# Mutating an antibody Fv against lumazine synthase

The target was bacterial 6,7-dimethyl-8-ribityllumazine synthase.

Target sequence: MTPILEGSHDGSHLKIAIVVSRFSGEPCQKLLEGALGRLEELGVASSDIDVAWVPGAFEIAGAATRFHKARNHDAIITLGCVIRGETPHFDHVAGPCADAISRLSSGGRIPVIFGVLTTDNREQAMARCGGKQGNKGSDSAQAAIEMIRLYQQIPREASE

Starting heavy (HC) and light (LC) chains, each numbered sequentially: VH: EVQLVESGGGVVQPGGSLRLSCAVSGFTVSDYNMHWVRQAPGKGLDWVSLIRAGTNDKYYADSVKGRFTISRDSSKNSLYLQMNSLRTEDTALYYCAKDNSDIILPSHPIEVIWGQGTMVTVSS VL: DIQMTQSPSSLSASVGDRVTITCRASQSIFFFLNWYQQKPGKAPKLLIYVADRLQSGVPSRFSGSGSGTDFTLTISSLQPEDFATYYCQQFFYIPWTFGPGTKVDIK

This is the structural model for those sequences.
Amino acid sequence: MTPILEGSHDGSHLKIAIVVSRFSGEPCQKLLEGALGRLEELGVASSDIDVAWVPGAFEIAGAATRFHKARNHDAIITLGCVIRGETPHFDHVAGPCADAISRLSSGGRIPVIFGVLTTDNREQAMARCGGKQGNKGSDSAQAAIEMIRLYQQIPREASE
Amino acid sequence: EVQLVESGGGVVQPGGSLRLSCAVSGFTVSDYNMHWVRQAPGKGLDWVSLIRAGTNDKYYADSVKGRFTISRDSSKNSLYLQMNSLRTEDTALYYCAKDNSDIILPSHPIEVIWGQGTMVTVSS
Amino acid sequence: DIQMTQSPSSLSASVGDRVTITCRASQSIFFFLNWYQQKPGKAPKLLIYVADRLQSGVPSRFSGSGSGTDFTLTISSLQPEDFATYYCQQFFYIPWTFGPGTKVDIK
Repeated sequence: MTPILEGSHDGSHLKIAIVVSRFSGEPCQKLLEGALGRLEELGVASSDIDVAWVPGAFEIAGAATRFHKARNHDAIITLGCVIRGETPHFDHVAGPCADAISRLSSGGRIPVIFGVLTTDNREQAMARCGGKQGNKGSDSAQAAIEMIRLYQQIPREASE
Repeated sequence: EVQLVESGGGVVQPGGSLRLSCAVSGFTVSDYNMHWVRQAPGKGLDWVSLIRAGTNDKYYADSVKGRFTISRDSSKNSLYLQMNSLRTEDTALYYCAKDNSDIILPSHPIEVIWGQGTMVTVSS
Repeated sequence: DIQMTQSPSSLSASVGDRVTITCRASQSIFFFLNWYQQKPGKAPKLLIYVADRLQSGVPSRFSGSGSGTDFTLTISSLQPEDFATYYCQQFFYIPWTFGPGTKVDIK
């Protein structure tokens, strides 16, 4: 039988960093609400959650990189919202943001979760911020915990 | 050391105007979120306005929207509140406040630092 | 806007008493709550930030607790210099909103 590894959703004793963009306003606030609420439900202590607001989605990767390099967290959650027609130069913000977070996640030692919405309009964004499509912030918090618990079962390097 | 000094208060009739100033030292005014908060005599604290660091996004309490304008001047390291169409209910001690609470870290103590206030009295 | 309430509105206590002040938000503000002390004729002074963290220079007899909607400020052994009005304040949402205050008088 092939062993199957799965991360649990037990957030106890985990330290989490959240980077959240202010622009586009209400969607980002709702994403943060979802993430904080879910982390609490999963047992992450409020004293173990660090939060940094950044001006927009373009600045998320820089702040996430600083958390990764300067602080020992068990995971980093990135939250943002890039809406076509509201975000200046949409194609130059959404793609580069996703690419930078993907590189940090794949090359790093801890999970870095991409919780940044990229949508064609505000209605689509709001639907995923506590509407009919759930809350992407909440899902990102759960994914962070799951990935931490999965990584604990897969050693990065064998060392003494 | 960080200091915030408000000025420009006084006595004015309803419908009048005043411009409050907040001269800051020990930090650059444009680097932080800056607030105006007021307190009517014998009453609690009542938030008035915010100008955000960097972006200069401006926010106002509903009670003052359309009548008050927050601004800052980096060259004078000062925050301002232009108050127009003043009403008797605007009578209060007006504080400016520096806010660094955008970042919450164990190694980053939050400091919300207030000036001593300038009194605005609107009476006929 | 988030409504903040405080209880009690005022109290009188003796030096050495344990004093408890409660603050309630109209919806969850998670841990984004500050406590201020204001003495007559003075500007508000930050005591507790982020619900339970003690500001530098504040005596250890002050402590904060709570999260979500319900928060508590405790003075473990009241001192004469603690005569003041105490305000809670949420900073999760704009606008900032303050509790109506709790006046503490020393007998």

All structures and binding effects were predicted computationally, and none was measured.

## 1. HC I103Q + LC F30Y + LC F31M + LC F32Y

HC I103 grazed target V51. All three LC phenylalanines lay against target L36, with LC F30 also reaching target E33, and LC F31 target S46 and I49. Predicted affinity fell sharply. The candidate could not be placed reliably, perhaps because added hydroxyls and a lost ring suited this nonpolar patch poorly.

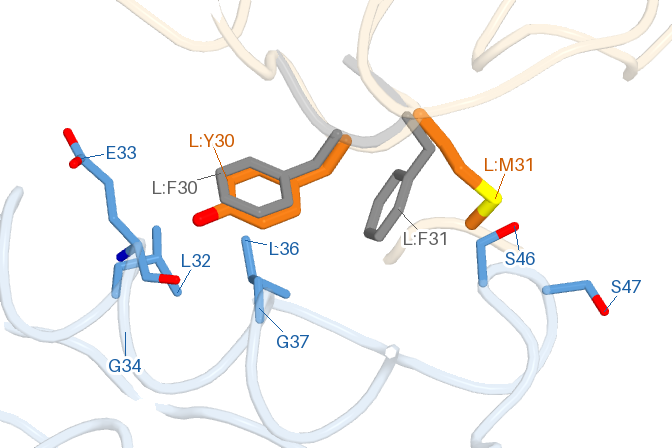
LC F30Y + LC F31M overlaid on the parent pose (old side chains gray, new orange), near target E33, L36 and S46 (blue). Each close-up shows one of several predicted models, with close polar atoms joined by dashes; the text follows the consensus of the predictions, so the two can differ.

## 2. HC D102G + HC I103Q + HC L105F + LC F31Y

HC D102 formed a salt bridge with target R22 and a backbone hydrogen bond with target W53. HC I103 brushed target V51, HC L105 met target D50 and F67, and LC F31 touched target L36, S46 and I49. A large fall in predicted affinity followed, with no dependable pose. Glycine may have loosened a loop that paired with the target's strand.

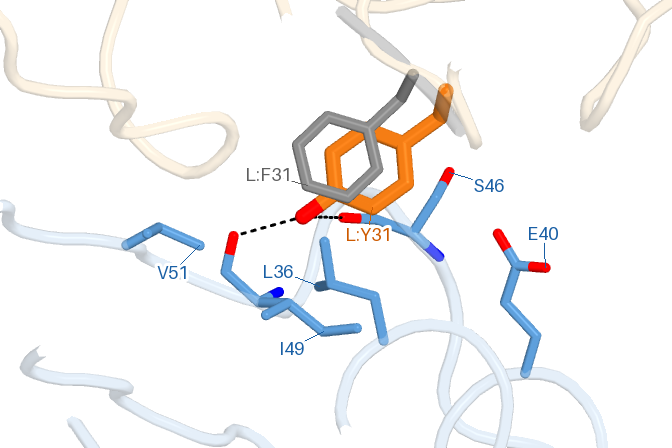
LC F31Y beside target L36, S46 and I49.

## 3. HC N56D + HC D57E + HC D102F + HC P106H

HC N56 and D57 had no stable contacts, HC D102 engaged target R22 and W53, and HC P106 skimmed target D50. Predicted affinity rose greatly, and this candidate became the parent sequence.

HC F102 gave up the salt bridge but kept the backbone bond to target W53. HC H106 rested against target S47 and hydrogen-bonded to the backbone of target S46 and I49, while both its side chain and backbone bonded to target D50. HC I103 gained packing against target A52, as did HC I104 and LC F32 against target W53, though LC F92 lost its bond to target Q29. Unlike proline, histidine can donate hydrogen bonds, which plausibly helped along this strand, but no mutation was tested alone.

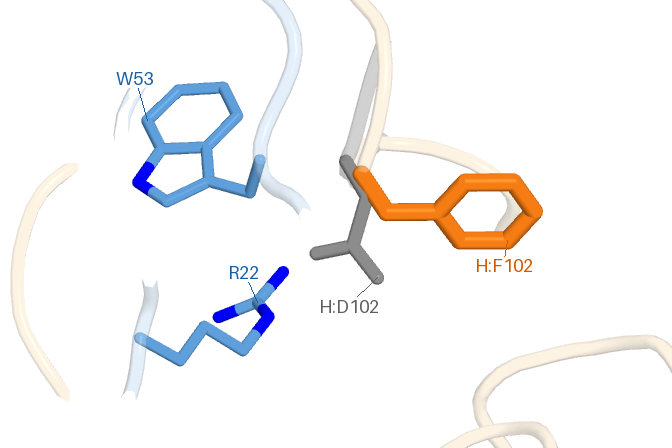
HC D102F beside target R22 and W53.

## 4. HC I110M

HC I110, in CDR-H3, had no lasting contact with the target. Predicted affinity rose, and the mutation was carried forward. Methionine made no stable contact either, so the contacts did not explain the gain.

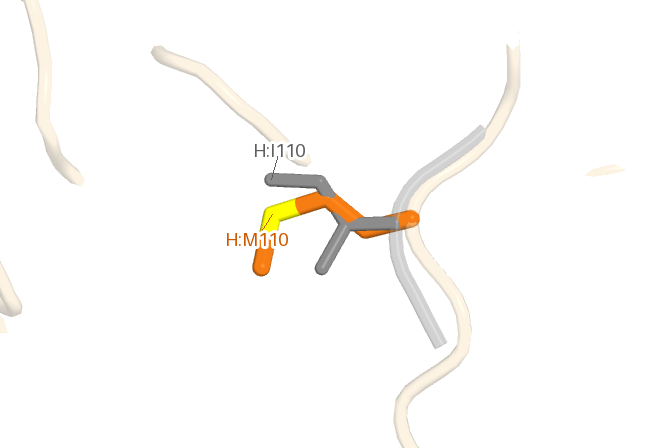
HC I110M, with no target residue close enough to draw.

## 5. HC R52G + HC E57D + HC F102D + HC H106P

In the parent sequence, HC R52 pressed against the like-charged target R22, with which HC E57 now formed a salt bridge. HC F102 bonded to target W53, and HC H106 to target S46, I49 and D50. Predicted affinity dropped steeply, and no reliable pose emerged. Three mutations reversed changes from candidate 3, probably surrendering their benefit.

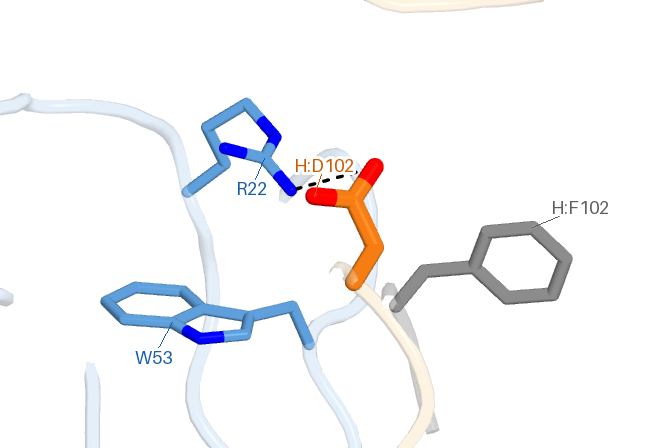
HC F102D beside target R22 and W53.

## 6. HC F102M + LC F30V + LC F32Y + LC Y93P

HC F102 and LC F32 contacted target W53, LC F30 and F32 covered target L36, and LC Y93 hydrogen-bonded to target E33. The mutations greatly lowered predicted affinity and left the pose uncertain. Proline could not supply tyrosine's hydroxyl and may have distorted CDR-L3.

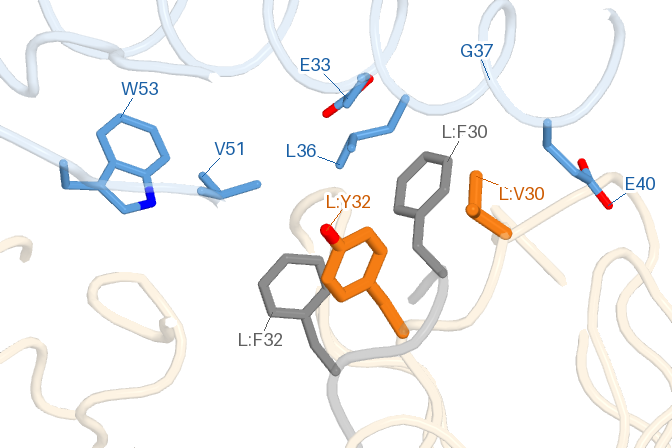
LC F30V + LC F32Y near target E33, L36 and W53.

## 7. HC T55D + HC I104F + HC H106N + LC F92S

HC T55 grazed target R22, while HC I104 and H106 bonded to target V51 and D50, respectively. LC F92 lay across target L32, E33 and L36. Predicted affinity fell far below the parent's. No trustworthy pose was found, but serine likely left the helix's leucines less covered.

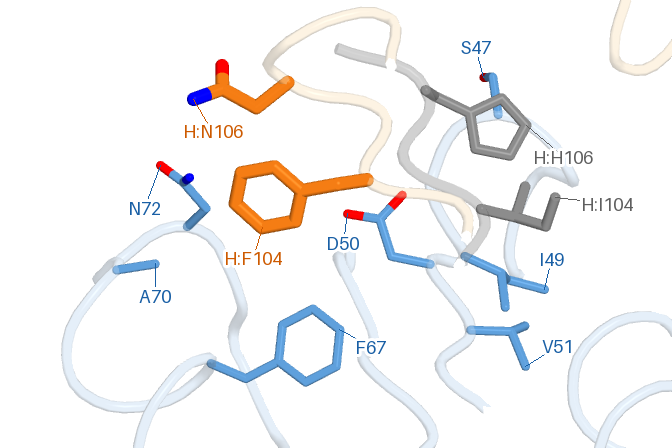
HC H106N + HC I104F overlaid on the parent pose, near target D50, V51 and F67.

## 8. HC E57R + HC I104V + LC F30M + LC Y93F

HC E57 paired with target R22, HC I104 met target V51 and W53, and LC F30 and Y93 shared target E33. There was a steep loss of predicted affinity, and new contacts could not be assigned. Likely costs were another positive charge near target R22 and removal of the hydroxyl that bonded to target E33.

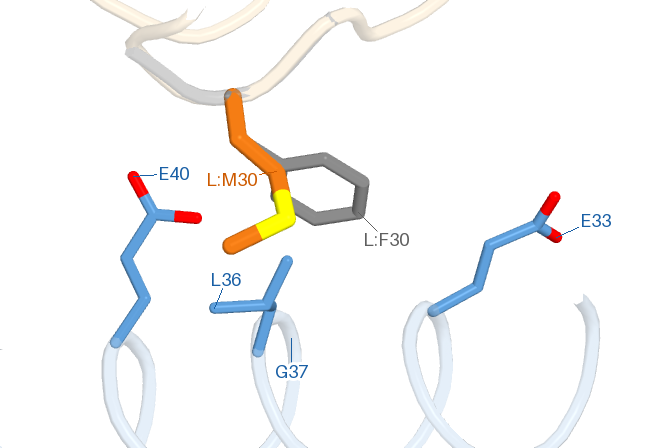
LC F30M overlaid on the parent pose, near target E33 and L36.

## 9. HC I104S + HC L105K + LC F31S + LC F32M

HC I104 and LC F32 rested against target W53, HC L105 against target D50 and F67, and LC F31 against target S46 and I49. Predicted affinity plunged, with no settled pose. Making three nonpolar side chains polar probably cost more packing than lysine could repay through attraction to target D50.

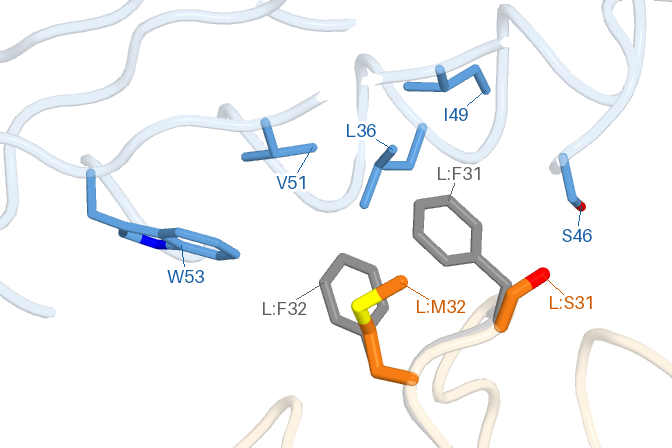
LC F31S + LC F32M overlaid on the parent pose, near target L36, I49 and W53.

## 10. HC S101A + LC F30R + LC F92L + LC Y93F

HC S101 brushed target W53. All three LC residues touched target E33, and LC F30 and F92 also covered target L36. Predicted affinity fell heavily. The pose was unresolved, but the result suggested that this helix favored aromatic packing and a hydroxyl over a new positive charge.

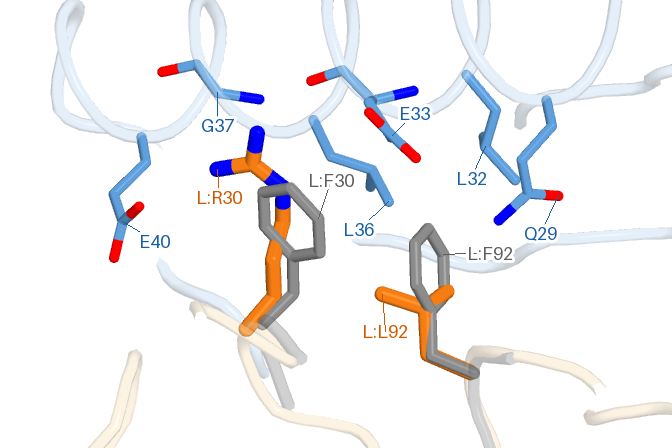
LC F92L + LC F30R overlaid on the parent pose, near target L32, E33 and L36.

## 11. HC R52K + HC T55K + LC F30Y + LC F31V

HC R52 and T55 bordered target R22, LC F30 met target E33 and L36, and LC F31 met target S46 and I49. This candidate lost much predicted affinity and lacked a credible pose. The lysines may have repelled target R22, while valine offered less surface than phenylalanine.

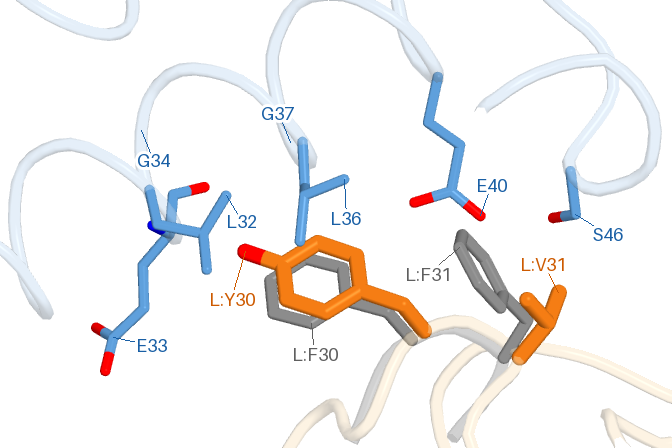
LC F30Y + LC F31V overlaid on the parent pose, near target E33, L36 and S46.

## 12. HC R52K + LC F31W + LC F92E + LC Y93F

HC R52 adjoined target R22, LC F31 touched target S46 and I49, and LC F92 and Y93 both contacted target E33. Predicted affinity declined sharply, and placement was uncertain. Glutamate plausibly fit badly beside the acidic target E33 and its neighboring leucines.

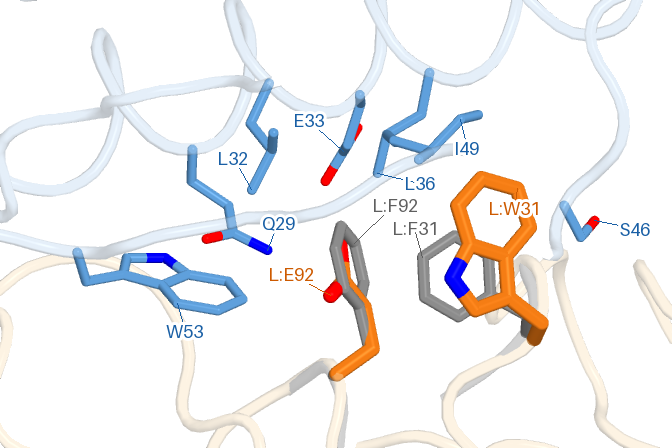
LC F92E + LC F31W overlaid on the parent pose, near target E33, L36 and I49.

## 13. HC S101I + HC F102D + HC M110I + LC W96Y

HC S101 skimmed target W53 and HC F102 bonded to its backbone, while HC M110 and LC W96 had no stable contacts. Predicted affinity fell by a wide margin.

HC D102 regained the salt bridge to target R22 but lost the backbone bond, and the other new residues made no lasting contact. LC F32 left target W53, while LC F31 picked up target L36. The salt bridge apparently could not offset a weaker hold on target W53 and the reversal of candidate 4.

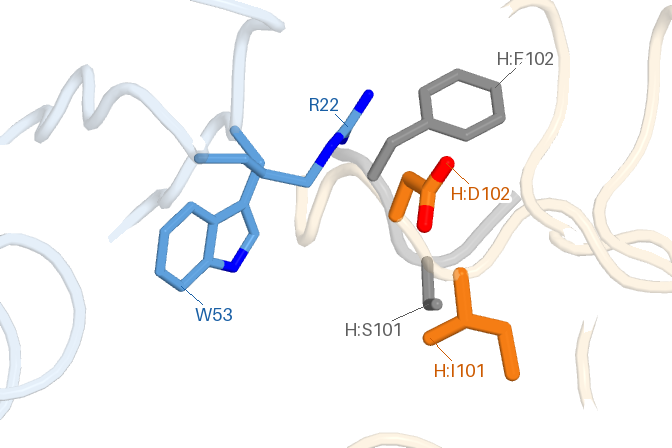
HC F102D + HC S101I beside target R22 and W53.

## 14. HC S101G + HC F102Y + LC F30L + LC F92I

Both HC residues sat at target W53, and both LC rings covered target E33 and L36. A large drop in predicted affinity came without a reliable pose. Hydrophobicity alone may not have replaced flat rings on the helix, although the HC mutations could also have been responsible.

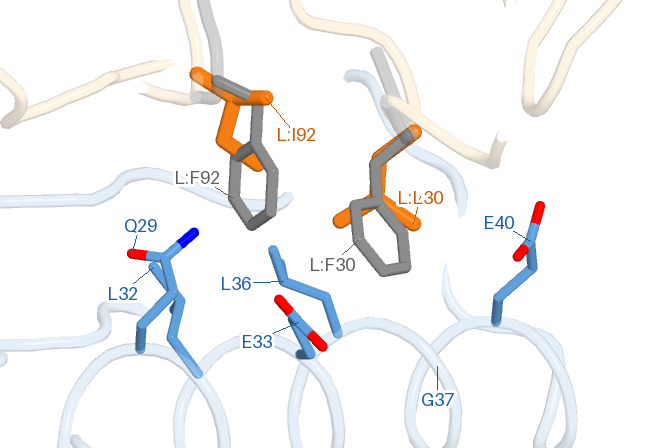
LC F30L + LC F92I overlaid on the parent pose, near target L32, E33 and L36.

## 15. HC R52A + HC I104V + LC R53K + LC W96Y

HC R52 held its positive charge against target R22, and HC I104 engaged target V51 and W53. Neither LC residue had a stable contact. Predicted affinity rose, and all four mutations were kept.

HC A52 only grazed target R22, HC V104 preserved isoleucine's backbone bond and packing, LC K53 brushed target S47, and LC Y96 made no lasting contact. HC T55 gained packing against target P55, LC F31 against target L36, and LC F32 against target V51. Relieved charge repulsion was a plausible, unisolated cause. Lysine at HC 52 had kept the charge, while glycine had removed it alongside three reversions that probably masked any benefit.

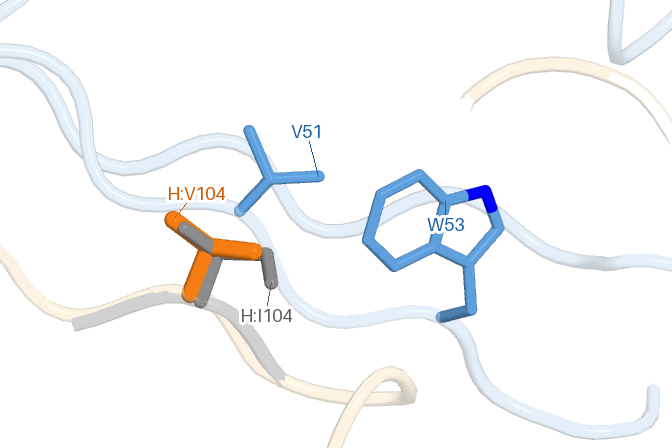
HC I104V beside target V51 and W53.

## The final design and what the target favored

Candidate 15 was best overall, with predicted affinity far above the start. It carried HC R52A + N56D + D57E + D102F + I104V + P106H + I110M and LC R53K + W96Y.

Final sequences: VH: EVQLVESGGGVVQPGGSLRLSCAVSGFTVSDYNMHWVRQAPGKGLDWVSLIAAGTDEKYYADSVKGRFTISRDSSKNSLYLQMNSLRTEDTALYYCAKDNSFIVLHSHPMEVIWGQGTMVTVSS VL: DIQMTQSPSSLSASVGDRVTITCRASQSIFFFLNWYQQKPGKAPKLLIYVADKLQSGVPSRFSGSGSGTDFTLTISSLQPEDFATYYCQQFFYIPYTFGPGTKVDIK

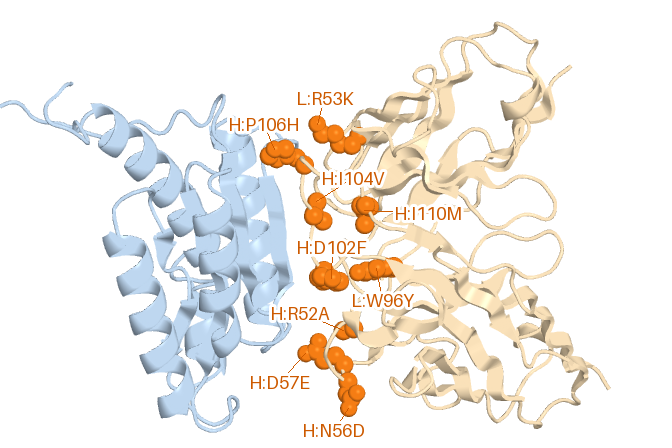
The final complex, with the target pale blue, the binder pale orange and mutated side chains as orange spheres.

The predictions favored a CDR-H3 paired with the target's strand, through backbone bonds from HC F102 to target W53 and HC V104 to target V51. Nonpolar side chains at HC 103–105 supplied packing, and HC H106 hydrogen-bonded to target D50. Around target L36 they favored phenylalanines at LC 30, 31, 32 and 92, with the LC Y93 hydroxyl reaching target E33. Near target R22, an acidic HC 57 and a small, neutral HC 52 were preferred.

They disfavored added positive charge near target R22, proline at HC 106, polar replacements for packing residues and changes to those five LC aromatics. Because these mutations came in groups, each individual preference remained an inference.